# Designing a minibinder against a Psychrilyobacter transposase IS200-like protein

The target is a transposase IS200-like domain-containing protein from Psychrilyobacter, possibly just one domain of it.

Target sequence: MIIMRDNCTYGRRSIRLKNYDYSKNGLYFITICTQNRGGIFGEIINGNMILNRLGKIVENEWNDLETKNINVSKYCLMPNHFHGIIEIKFDVGVIHELPLRENDMKSRRKMLIPKLIGKFKMLSTKKINILNNNTGKVWQRNYYEHIIRDEEEYARISDYIRNNPRNWKEDRFNCR

Starting binder: QPVVDPDNLDPEDEELADRARYDKREIYGPGITSDPFEDGLWRIVQPLPPITDAELARLLYGLQ

Computed backbone of the complex, before any changes:
Amino acid sequence: MIIMRDNCTYGRRSIRLKNYDYSKNGLYFITICTQNRGGIFGEIINGNMILNRLGKIVENEWNDLETKNINVSKYCLMPNHFHGIIEIKFDVGVIHELPLRENDMKSRRKMLIPKLIGKFKMLSTKKINILNNNTGKVWQRNYYEHIIRDEEEYARISDYIRNNPRNWKEDRFNCR
Amino acid sequence: QPVVDPDNLDPEDEELADRARYDKREIYGPGITSDPFEDGLWRIVQPLPPITDAELARLLYGLQ
């Protein structure tokens, strides 16, 4: 059995998150749609997303956002859109090197996600356009963001992401 | 409630937001589906210029 694009391959994903203090870490549900609803990243076959070359570029650029403080492991790339959760993990070193107030850290995080998405969109577009010898837009200009606030939301959104390929036929983004 | 900023919407973002609102009323109700867009707890955000490694360090760790 292939565990296709499911970053929760061990079956008990919610156990790790039961001890997660959502008030101290940032969890951001991100949705980015292609320009003109183009299904350019691959196709769904038997409920599984099969990435083409463009889709592999996008997957690689998303994963390249990963750092010690930024987890991007929960995502799903669909033919015409992308869902992911970006987790920002606070580092004890931030407190030691620059004693920031909690409100200052929250303000910084507001800027961080838009800048990360800017990097992802710019680099994926650049590489796709080089491959296609093209200069067009790949993504819609803006993206959807939801700040995940508790364990129930996280579990529901994680399940939504995991199940997205099998639900493609009825997906709200497919009807366009 | 979805946050929609009409001063920053492309036509495609406007249409997508309208479709999400329509689908929420017609197809999905609270507690019946796992679709997070039904709760209206999302907003449309304009990305910023790409982050650099130096900016990332400043934003996460302060002045480096």
């Amino acid at each position: 059995m292939i565990i296709m694009r499911d970053n929760c391959t061990y079956g008990r994903r919610s156990i790790r998150l039961k001890n997660y203090d959502y008030s101290k870490n940032g969890l951001y549900f991100i949705t980015i749609c292609t320009q003109n609803r183009g299904g350019i990243f691959g196709e769904i076959i038997n409920g599984n997303m099969i990435l083409n070359r463009l889709g592999k570029i996008v997957e690689n650029e998303w994963n390249d956002l990963e750092t010690k403080n930024i987890n991007v492991s929960k995502y799903c790339l669909m033919p015409n859109h992308f869902h992911g959760i970006i987790e920002i993990k606070f580092d004890v070193g931030v407190i030691h090197e620059l004693p920031l107030r909690e409100n200052d850290m929250k303000s910084r995080r507001k800027m961080l996600i838009p800048k990360l998405i800017g990097k992802f969109k710019m680099l994926s577009t650049k590489k796709i356009n080089i491959l296609n010898n093209n200069t067009g837009k790949v993504w819609q200009r803006n993206y959807y963001e939801h700040i995940i606030r508790d364990e129930e939301e996280y579990a529901r959104i994680s399940d939504y992401i995991r199940n997205n390929p099998r639900n493609w036929k009825e997906d709200r983004f497919n009807c366009r | 409630q979805p946050v929609v900023d009409p001063d920053n919407l492309d036509p495609e973002d406007e249409e997508l937001a309208d479709r999400a609102r329509y689908d929420k009323r017609e197809i999905y109700g609270p507690g019946i589906t796992s679709d997070p867009f039904e709760d209206g707890l999302w907003r449309i955000v304009q990305p910023l210029p790409p982050i650099t490694d130096a900016e990332l360090a400043r934003l996460l760790y302060g002045l480096q």

Every verdict on binding here comes from a prediction about the interface, so structures and outcomes alike are computed rather than measured.

## Trial 1: Arg43His and Pro47Met

Binder Arg43 lies in the strand and Pro47 in the following loop. The model cannot place the starting design reliably, so neither has known partners. The variant is a poorer predicted binder, and the start remains the incumbent. Its placement is also uncertain, so contacts offer no explanation.

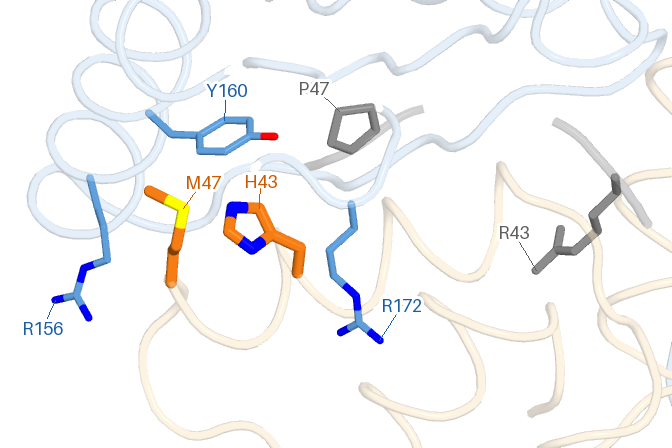
Pro47Met and Arg43His near target Arg156, Tyr160 and Arg172, with the old binder overlaid on the new pose, old side chains gray, new ones orange and target residues blue. Each close-up shows one of several predicted models, with close polar atoms joined by dashes; the text follows the consensus of the predictions, so the two can differ.

## Trial 2: Leu48Tyr and Ile51Val

Both binder residues sit in the loop after the strand, again without established contacts. By the model, this design is less likely to bind, and it is dropped. It still finds no dependable position, leaving it unclear whether the larger ring or the shorter branched side chain is responsible.

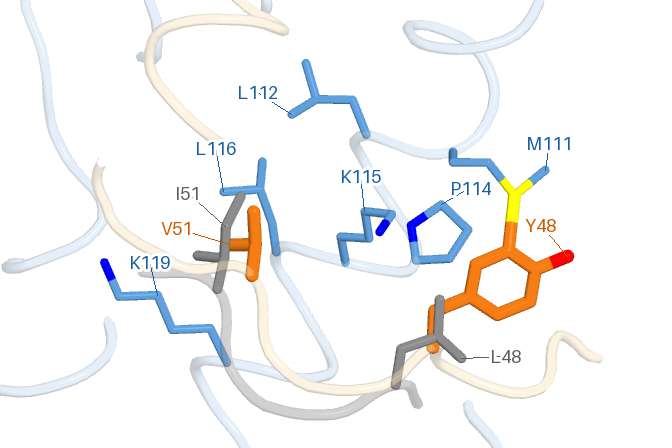
Leu48Tyr and Ile51Val with target Met111, Leu112, Pro114, Lys115, Leu116 and Lys119.

## Trial 3: Trp42Phe and Ile51Pro

Binder Trp42 is in the strand and Ile51 in the loop, and neither has assignable partners. The pair is predicted to boost binding, and both substitutions enter the incumbent.

A credible pose now appears. Phe42 nestles against target Phe29, Tyr144 and His146, while Pro51 rests on target Lys115. The smaller ring may fit that aromatic patch better, and proline may stiffen the loop, but their contributions cannot be separated.

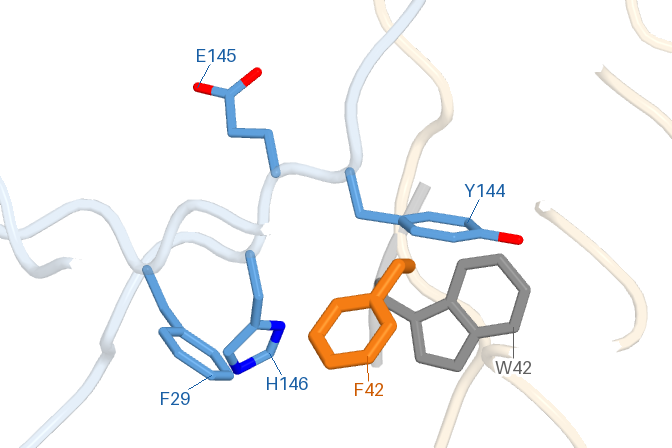
Trp42Phe with target Phe29, Tyr144, Glu145 and His146.

## Trial 4: Glu26Tyr and Gly62Trp

Binder Glu26, in the first helix, has no consistent partner, and Gly62, near the C-terminus, only grazes target Arg108. The result is predicted to bind more weakly, so the incumbent stands. The model loses confidence in the pose. Two bulky rings may be hard to accommodate, though the sparse original contacts give little evidence.

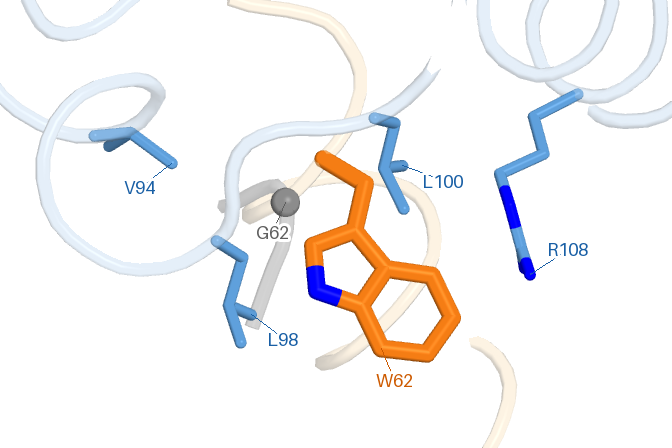
Gly62Trp with target Val94, Leu98, Leu100 and Arg108.

## Trial 5: Tyr28Phe and Leu41Arg

Neither binder Tyr28, in the first helix, nor Leu41, just before the strand, touches the target consistently. This design is a far better predicted binder and becomes the incumbent.

The pose shifts. Phe28 lies against target Glu153 and Arg156. Arg41 forms a salt bridge with target Glu153 and a backbone hydrogen bond to His146, although it also rests against the like-charged Arg149.

Elsewhere, binder Arg19 leaves the repulsive neighborhood of target Arg37, gaining a hydrogen bond to His81 and a salt bridge with Asp171. Binder Pro36 and Phe37 give up contacts with target Ile157 and Phe29. Better charge pairing plausibly outweighs those losses, but the credit belongs to both substitutions together.

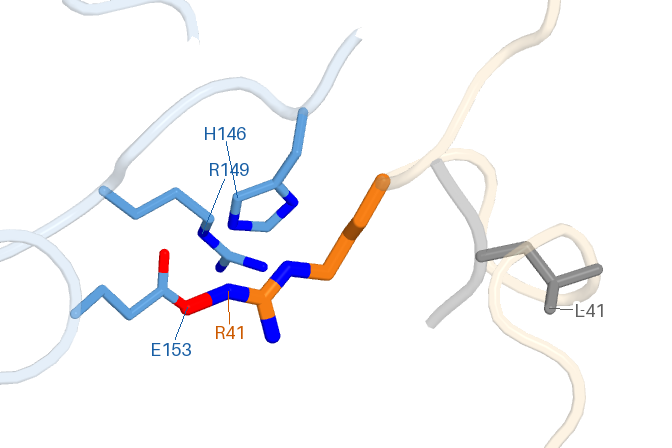
Leu41Arg with target His146, Arg149 and Glu153, the old binder overlaid on the new pose.

## Trial 6: Asp18Glu and Arg19Phe

In the binder's first helix, Asp18 touches target Phe173. Arg19 contacts target Cys33 and Phe173, hydrogen-bonds to His81 and pairs with Asp171. Changing them is predicted to diminish binding sharply, and neither substitution is kept.

Glu18 gains a salt bridge with target Arg37, and Phe19 touches Cys33, Tyr144 and Phe173. A phenyl ring cannot reproduce arginine's polar bonds, which is the likely cost. Binder Arg41 also loses its hydrogen bond to target His146.

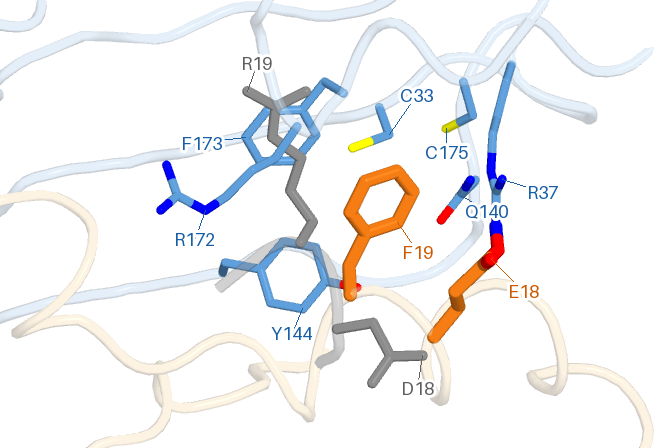
Arg19Phe and Asp18Glu with target Cys33, Arg37, Tyr144, Arg172 and Phe173.

## Trial 7: Asp13Glu and Pro47Ile

Binder Asp13, in the first helix, pairs with target Arg141 and hydrogen-bonds to Asn142. Loop residue Pro47 touches target Lys121 and Tyr143. Predicted binding is essentially unchanged, and the incumbent stays.

Glu13 preserves both polar interactions. Ile47 keeps proline's partners and adds target Ile117 and Gly118, while binder Pro50 loses Gly118. Both positions seem to tolerate substitutions that retain their acidic or nonpolar character.

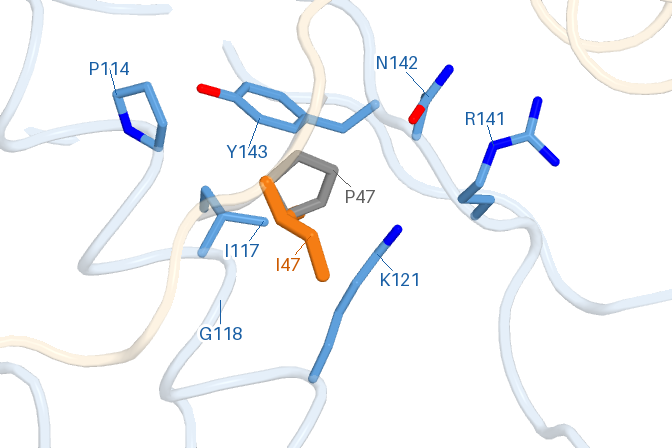
Pro47Ile with target Ile117, Gly118, Lys121 and Tyr143.

## Trial 8: Tyr22Met and Asp23Pro

Binder Tyr22, in the first helix, hydrogen-bonds to the backbone of target Glu170 and lies along Asp171, Arg172 and Phe173. Its neighbor Asp23 hydrogen-bonds to target Tyr144 and Tyr160. The model rates the variant much less likely to bind, and it is discarded.

In a shifted pose, Met22 has only a backbone hydrogen bond to target Arg172, which Pro23 merely brushes. Losing the hydroxyl and carboxylate probably matters, and proline may also distort the helix.

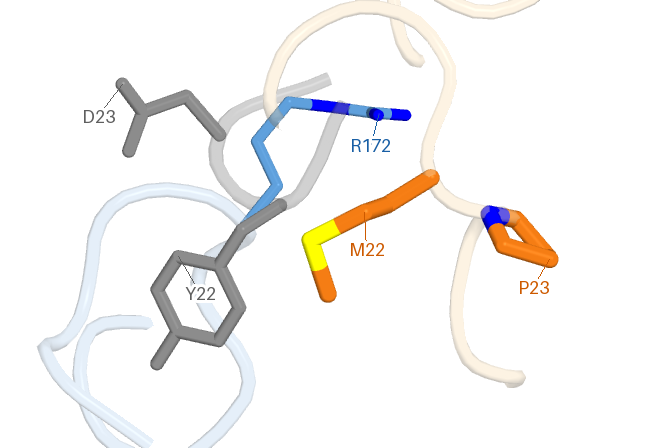
Tyr22Met and Asp23Pro with target Arg172, the old binder overlaid on the new pose.

## Trial 9: Ala20His and Glu55Asp

Binder Ala20, in the first helix, sits against target Tyr144. Glu55, in the second helix, forms a salt bridge with target Lys115. A far poorer predicted binder results, leaving the incumbent in place.

Asp55 retains the bridge, but His20 loses Tyr144 and scarcely reaches target Thr31. Binder Arg19 also loses target His81, and binder Glu12 its bridge to Arg141. Histidine may be too large for this spot.

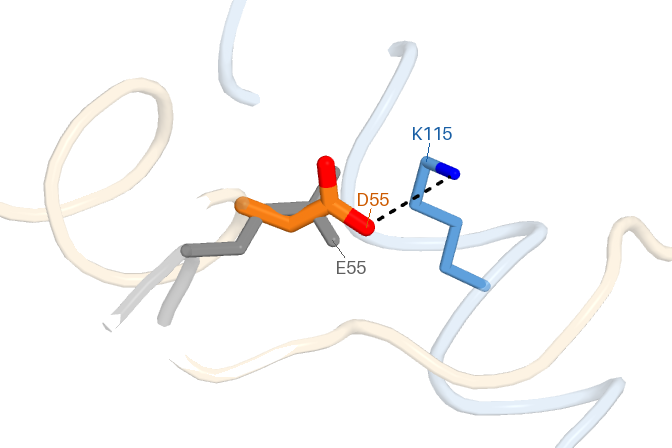
Glu55Asp with target Lys115.

## Trial 10: Ala20Lys and Glu55Asp

The same binder positions change, Ala20 against target Tyr144 and Glu55 paired with target Lys115. This combination is predicted to bind much more weakly and is also rejected.

Asp55 again holds its bridge, while Lys20 finds no lasting partner. The pose moves, separating binder Asp10 and Glu12 from target Arg141. Both results suggest that position 20 needs a small residue, although Glu55Asp is present in each and cannot be cleared.

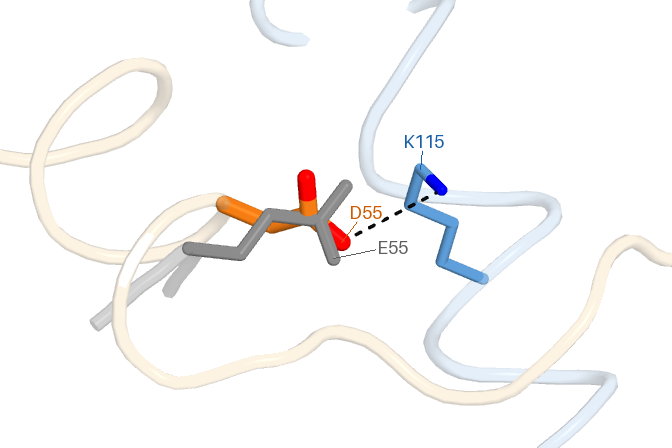
Glu55Asp with target Lys115.

## Trial 11: Glu12Lys and Leu48Ile

Binder Glu12, in the first helix, hydrogen-bonds to target Gln35, touches Gln140 and engages Arg141 through both a salt bridge and a backbone hydrogen bond. Loop residue Leu48 contacts target Met111, Pro114 and Lys115, with a main-chain hydrogen bond to Pro114. The substitutions are predicted to diminish binding greatly and are dropped.

No trustworthy pose remains. Placing a positive charge beside target Arg141 is the obvious suspect, though isoleucine's different branching could also disturb the loop.

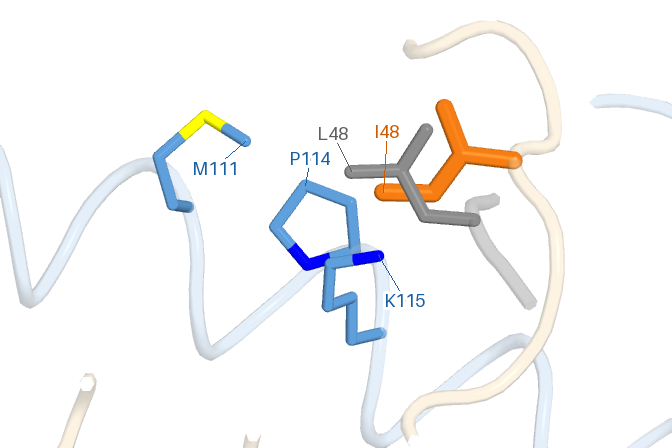
Leu48Ile with target Met111, Pro114 and Lys115.

## Trial 12: Glu15Arg and Leu16Phe

In the binder's first helix, Glu15 pairs with target Arg37, and Leu16 lies across target Asn142, Tyr143 and Tyr144. By the model, the variant is far less likely to bind, so the incumbent holds.

Neither new side chain keeps a steady contact, and the shifted binder loses interactions with target Gln140 and Arg141. Arg15 probably repels target Arg37, while the rigid ring of Phe16 may not fit where leucine does.

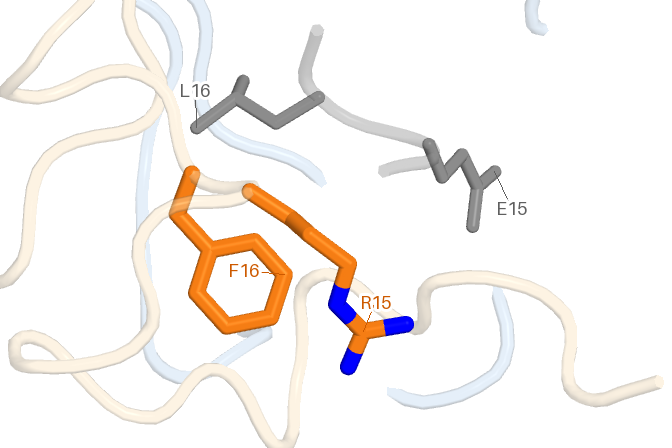
Leu16Phe and Glu15Arg, the old binder overlaid on the new pose, with no target residue close enough to draw.

## Trial 13: Arg19Trp and Arg41Glu

Binder Arg19 bonds to target His81 and Asp171 from the first helix. Loop residue Arg41 pairs with target Glu153, sits beside Arg149 and hydrogen-bonds through the backbone to His146. The new design is a much poorer predicted binder and is not kept.

Trp19 spreads over target Phe29, Thr31, His83, Tyr144, Arg172 and Phe173 and hydrogen-bonds to Tyr160. Glu41 keeps the His146 bond and swaps Glu153 for a bridge to target Arg149. These gains look attractive, but Arg19's polar bonds vanish, as they do with phenylalanine, and binder Tyr22 loses target Asp171 and Phe173. Broader contact apparently cannot replace those interactions, though Glu41 may share the blame.

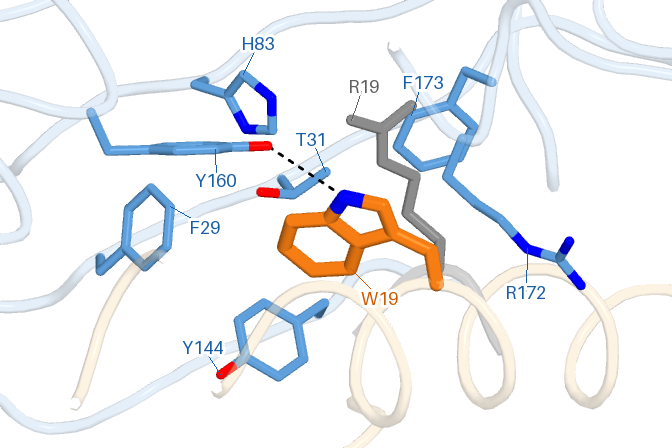
Arg19Trp with target Phe29, Thr31, His83, Tyr144, Tyr160, Arg172 and Phe173.

## Trial 14: Glu26Trp and Ile44Ser

Binder Glu26, in the first helix, now rests against target Tyr160, and strand residue Ile44 touches target Asn142. Predicted binding is far weaker with these substitutions, and the incumbent is retained.

The model can no longer settle on a placement, echoing the earlier variant with an aromatic residue at 26. Serine also favors strands less than isoleucine does, so either substitution could be responsible.

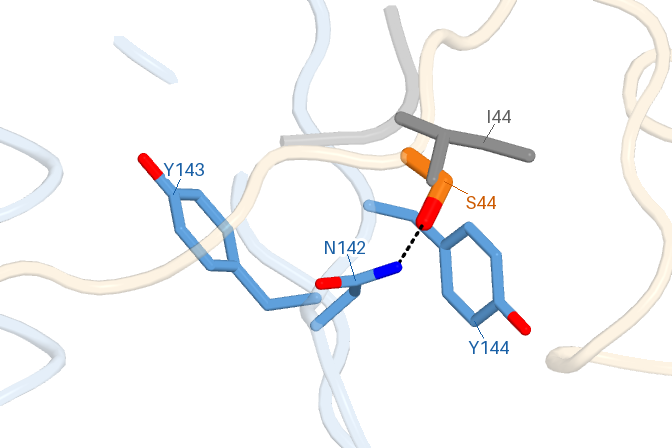
Ile44Ser with target Asn142, Tyr143 and Tyr144.

## Trial 15: Arg41Trp and Glu55Pro

Binder Arg41, before the strand, bridges to target Glu153 and bonds to His146. Glu55, in the second helix, bridges to target Lys115. This variant is predicted to bind far more weakly and is set aside.

The pose shifts, with Trp41 only skimming target His146 and Pro55 making no consistent contact. Binder Leu59 and Leu60 lose target Leu112 and Asn69, respectively. Removing both salt bridges is a plausible cause, and proline may also unsettle the helix.

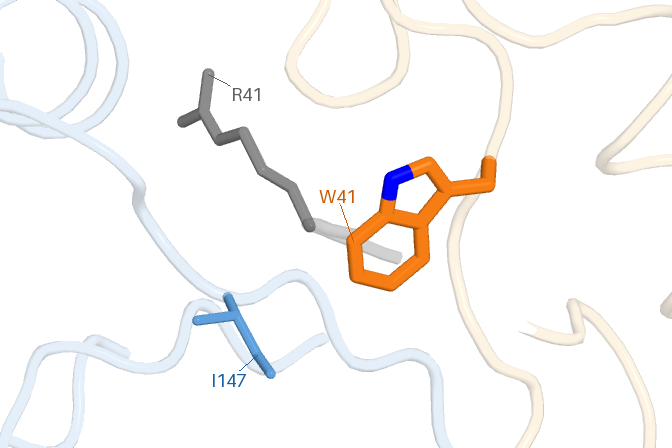
Arg41Trp with target Ile147, the old binder overlaid on the new pose.

## Trial 16: Glu12Tyr and Leu16Gln

In the first helix, binder Glu12 engages target Gln35, Gln140 and Arg141, while Leu16 covers target Asn142 through Tyr144. The model finds this design much less likely to bind, and the incumbent stays.

Neither replacement holds on to the target, and in the altered pose binder Asp10 and Asp13 lose their bridges to target Arg141. This end of the helix seems to depend on an acidic cluster backed by a well-fitting leucine.

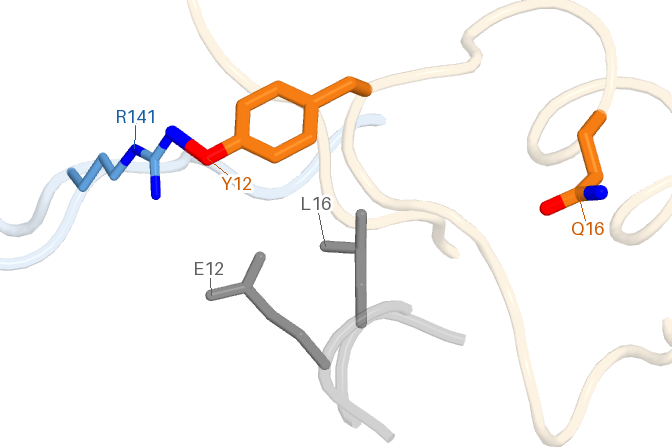
Glu12Tyr and Leu16Gln with target Arg141, the old binder overlaid on the new pose.

## The best design

The overall best comes from trial 5 and carries Tyr28Phe, Leu41Arg, Trp42Phe and Ile51Pro. It is a far better predicted binder than the start, with a confidently modelled interface.

Final binder: QPVVDPDNLDPEDEELADRARYDKREIFGPGITSDPFEDGRFRIVQPLPPPTDAELARLLYGLQ

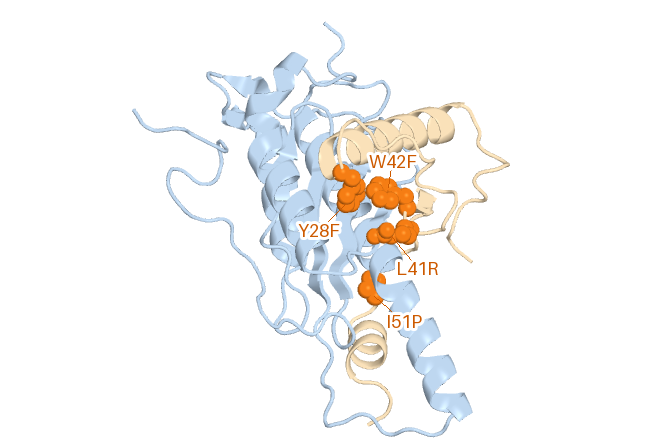
The final complex, with the target pale blue, the binder pale orange and side chains that differ from the start as orange spheres.

## What the target wants

Because substitutions come in pairs, preferences at single positions are inferences. Along the binder's first helix, the predictions favor acids at 12, 13 and 15, facing target Arg141 and Arg37, with Asp10 alongside. They also favor leucine at 16 and alanine at 20 against target Tyr144, arginine at 19 for His81 and Asp171, tyrosine at 22 for the Glu170 backbone, and aspartate at 23 for Tyr144 and Tyr160.

Further along, the favored design puts Phe28 and Arg41 beside target Glu153, and Phe42 against Tyr144 and His146. Binder Arg43 and Val45 make main-chain hydrogen bonds with target Glu145 and Tyr143. Nonpolar binder residues at 47, 48, 50 and 51 cover the target helix around Lys115, which also pairs with an acid at binder position 55.

The predictions argue against positive charge at binder positions 12 and 15, aromatics at 19 and 26, larger side chains at 20, and proline at helical positions 23 and 55. Extra contact area appears to be a poor trade for well-placed salt bridges and hydrogen bonds.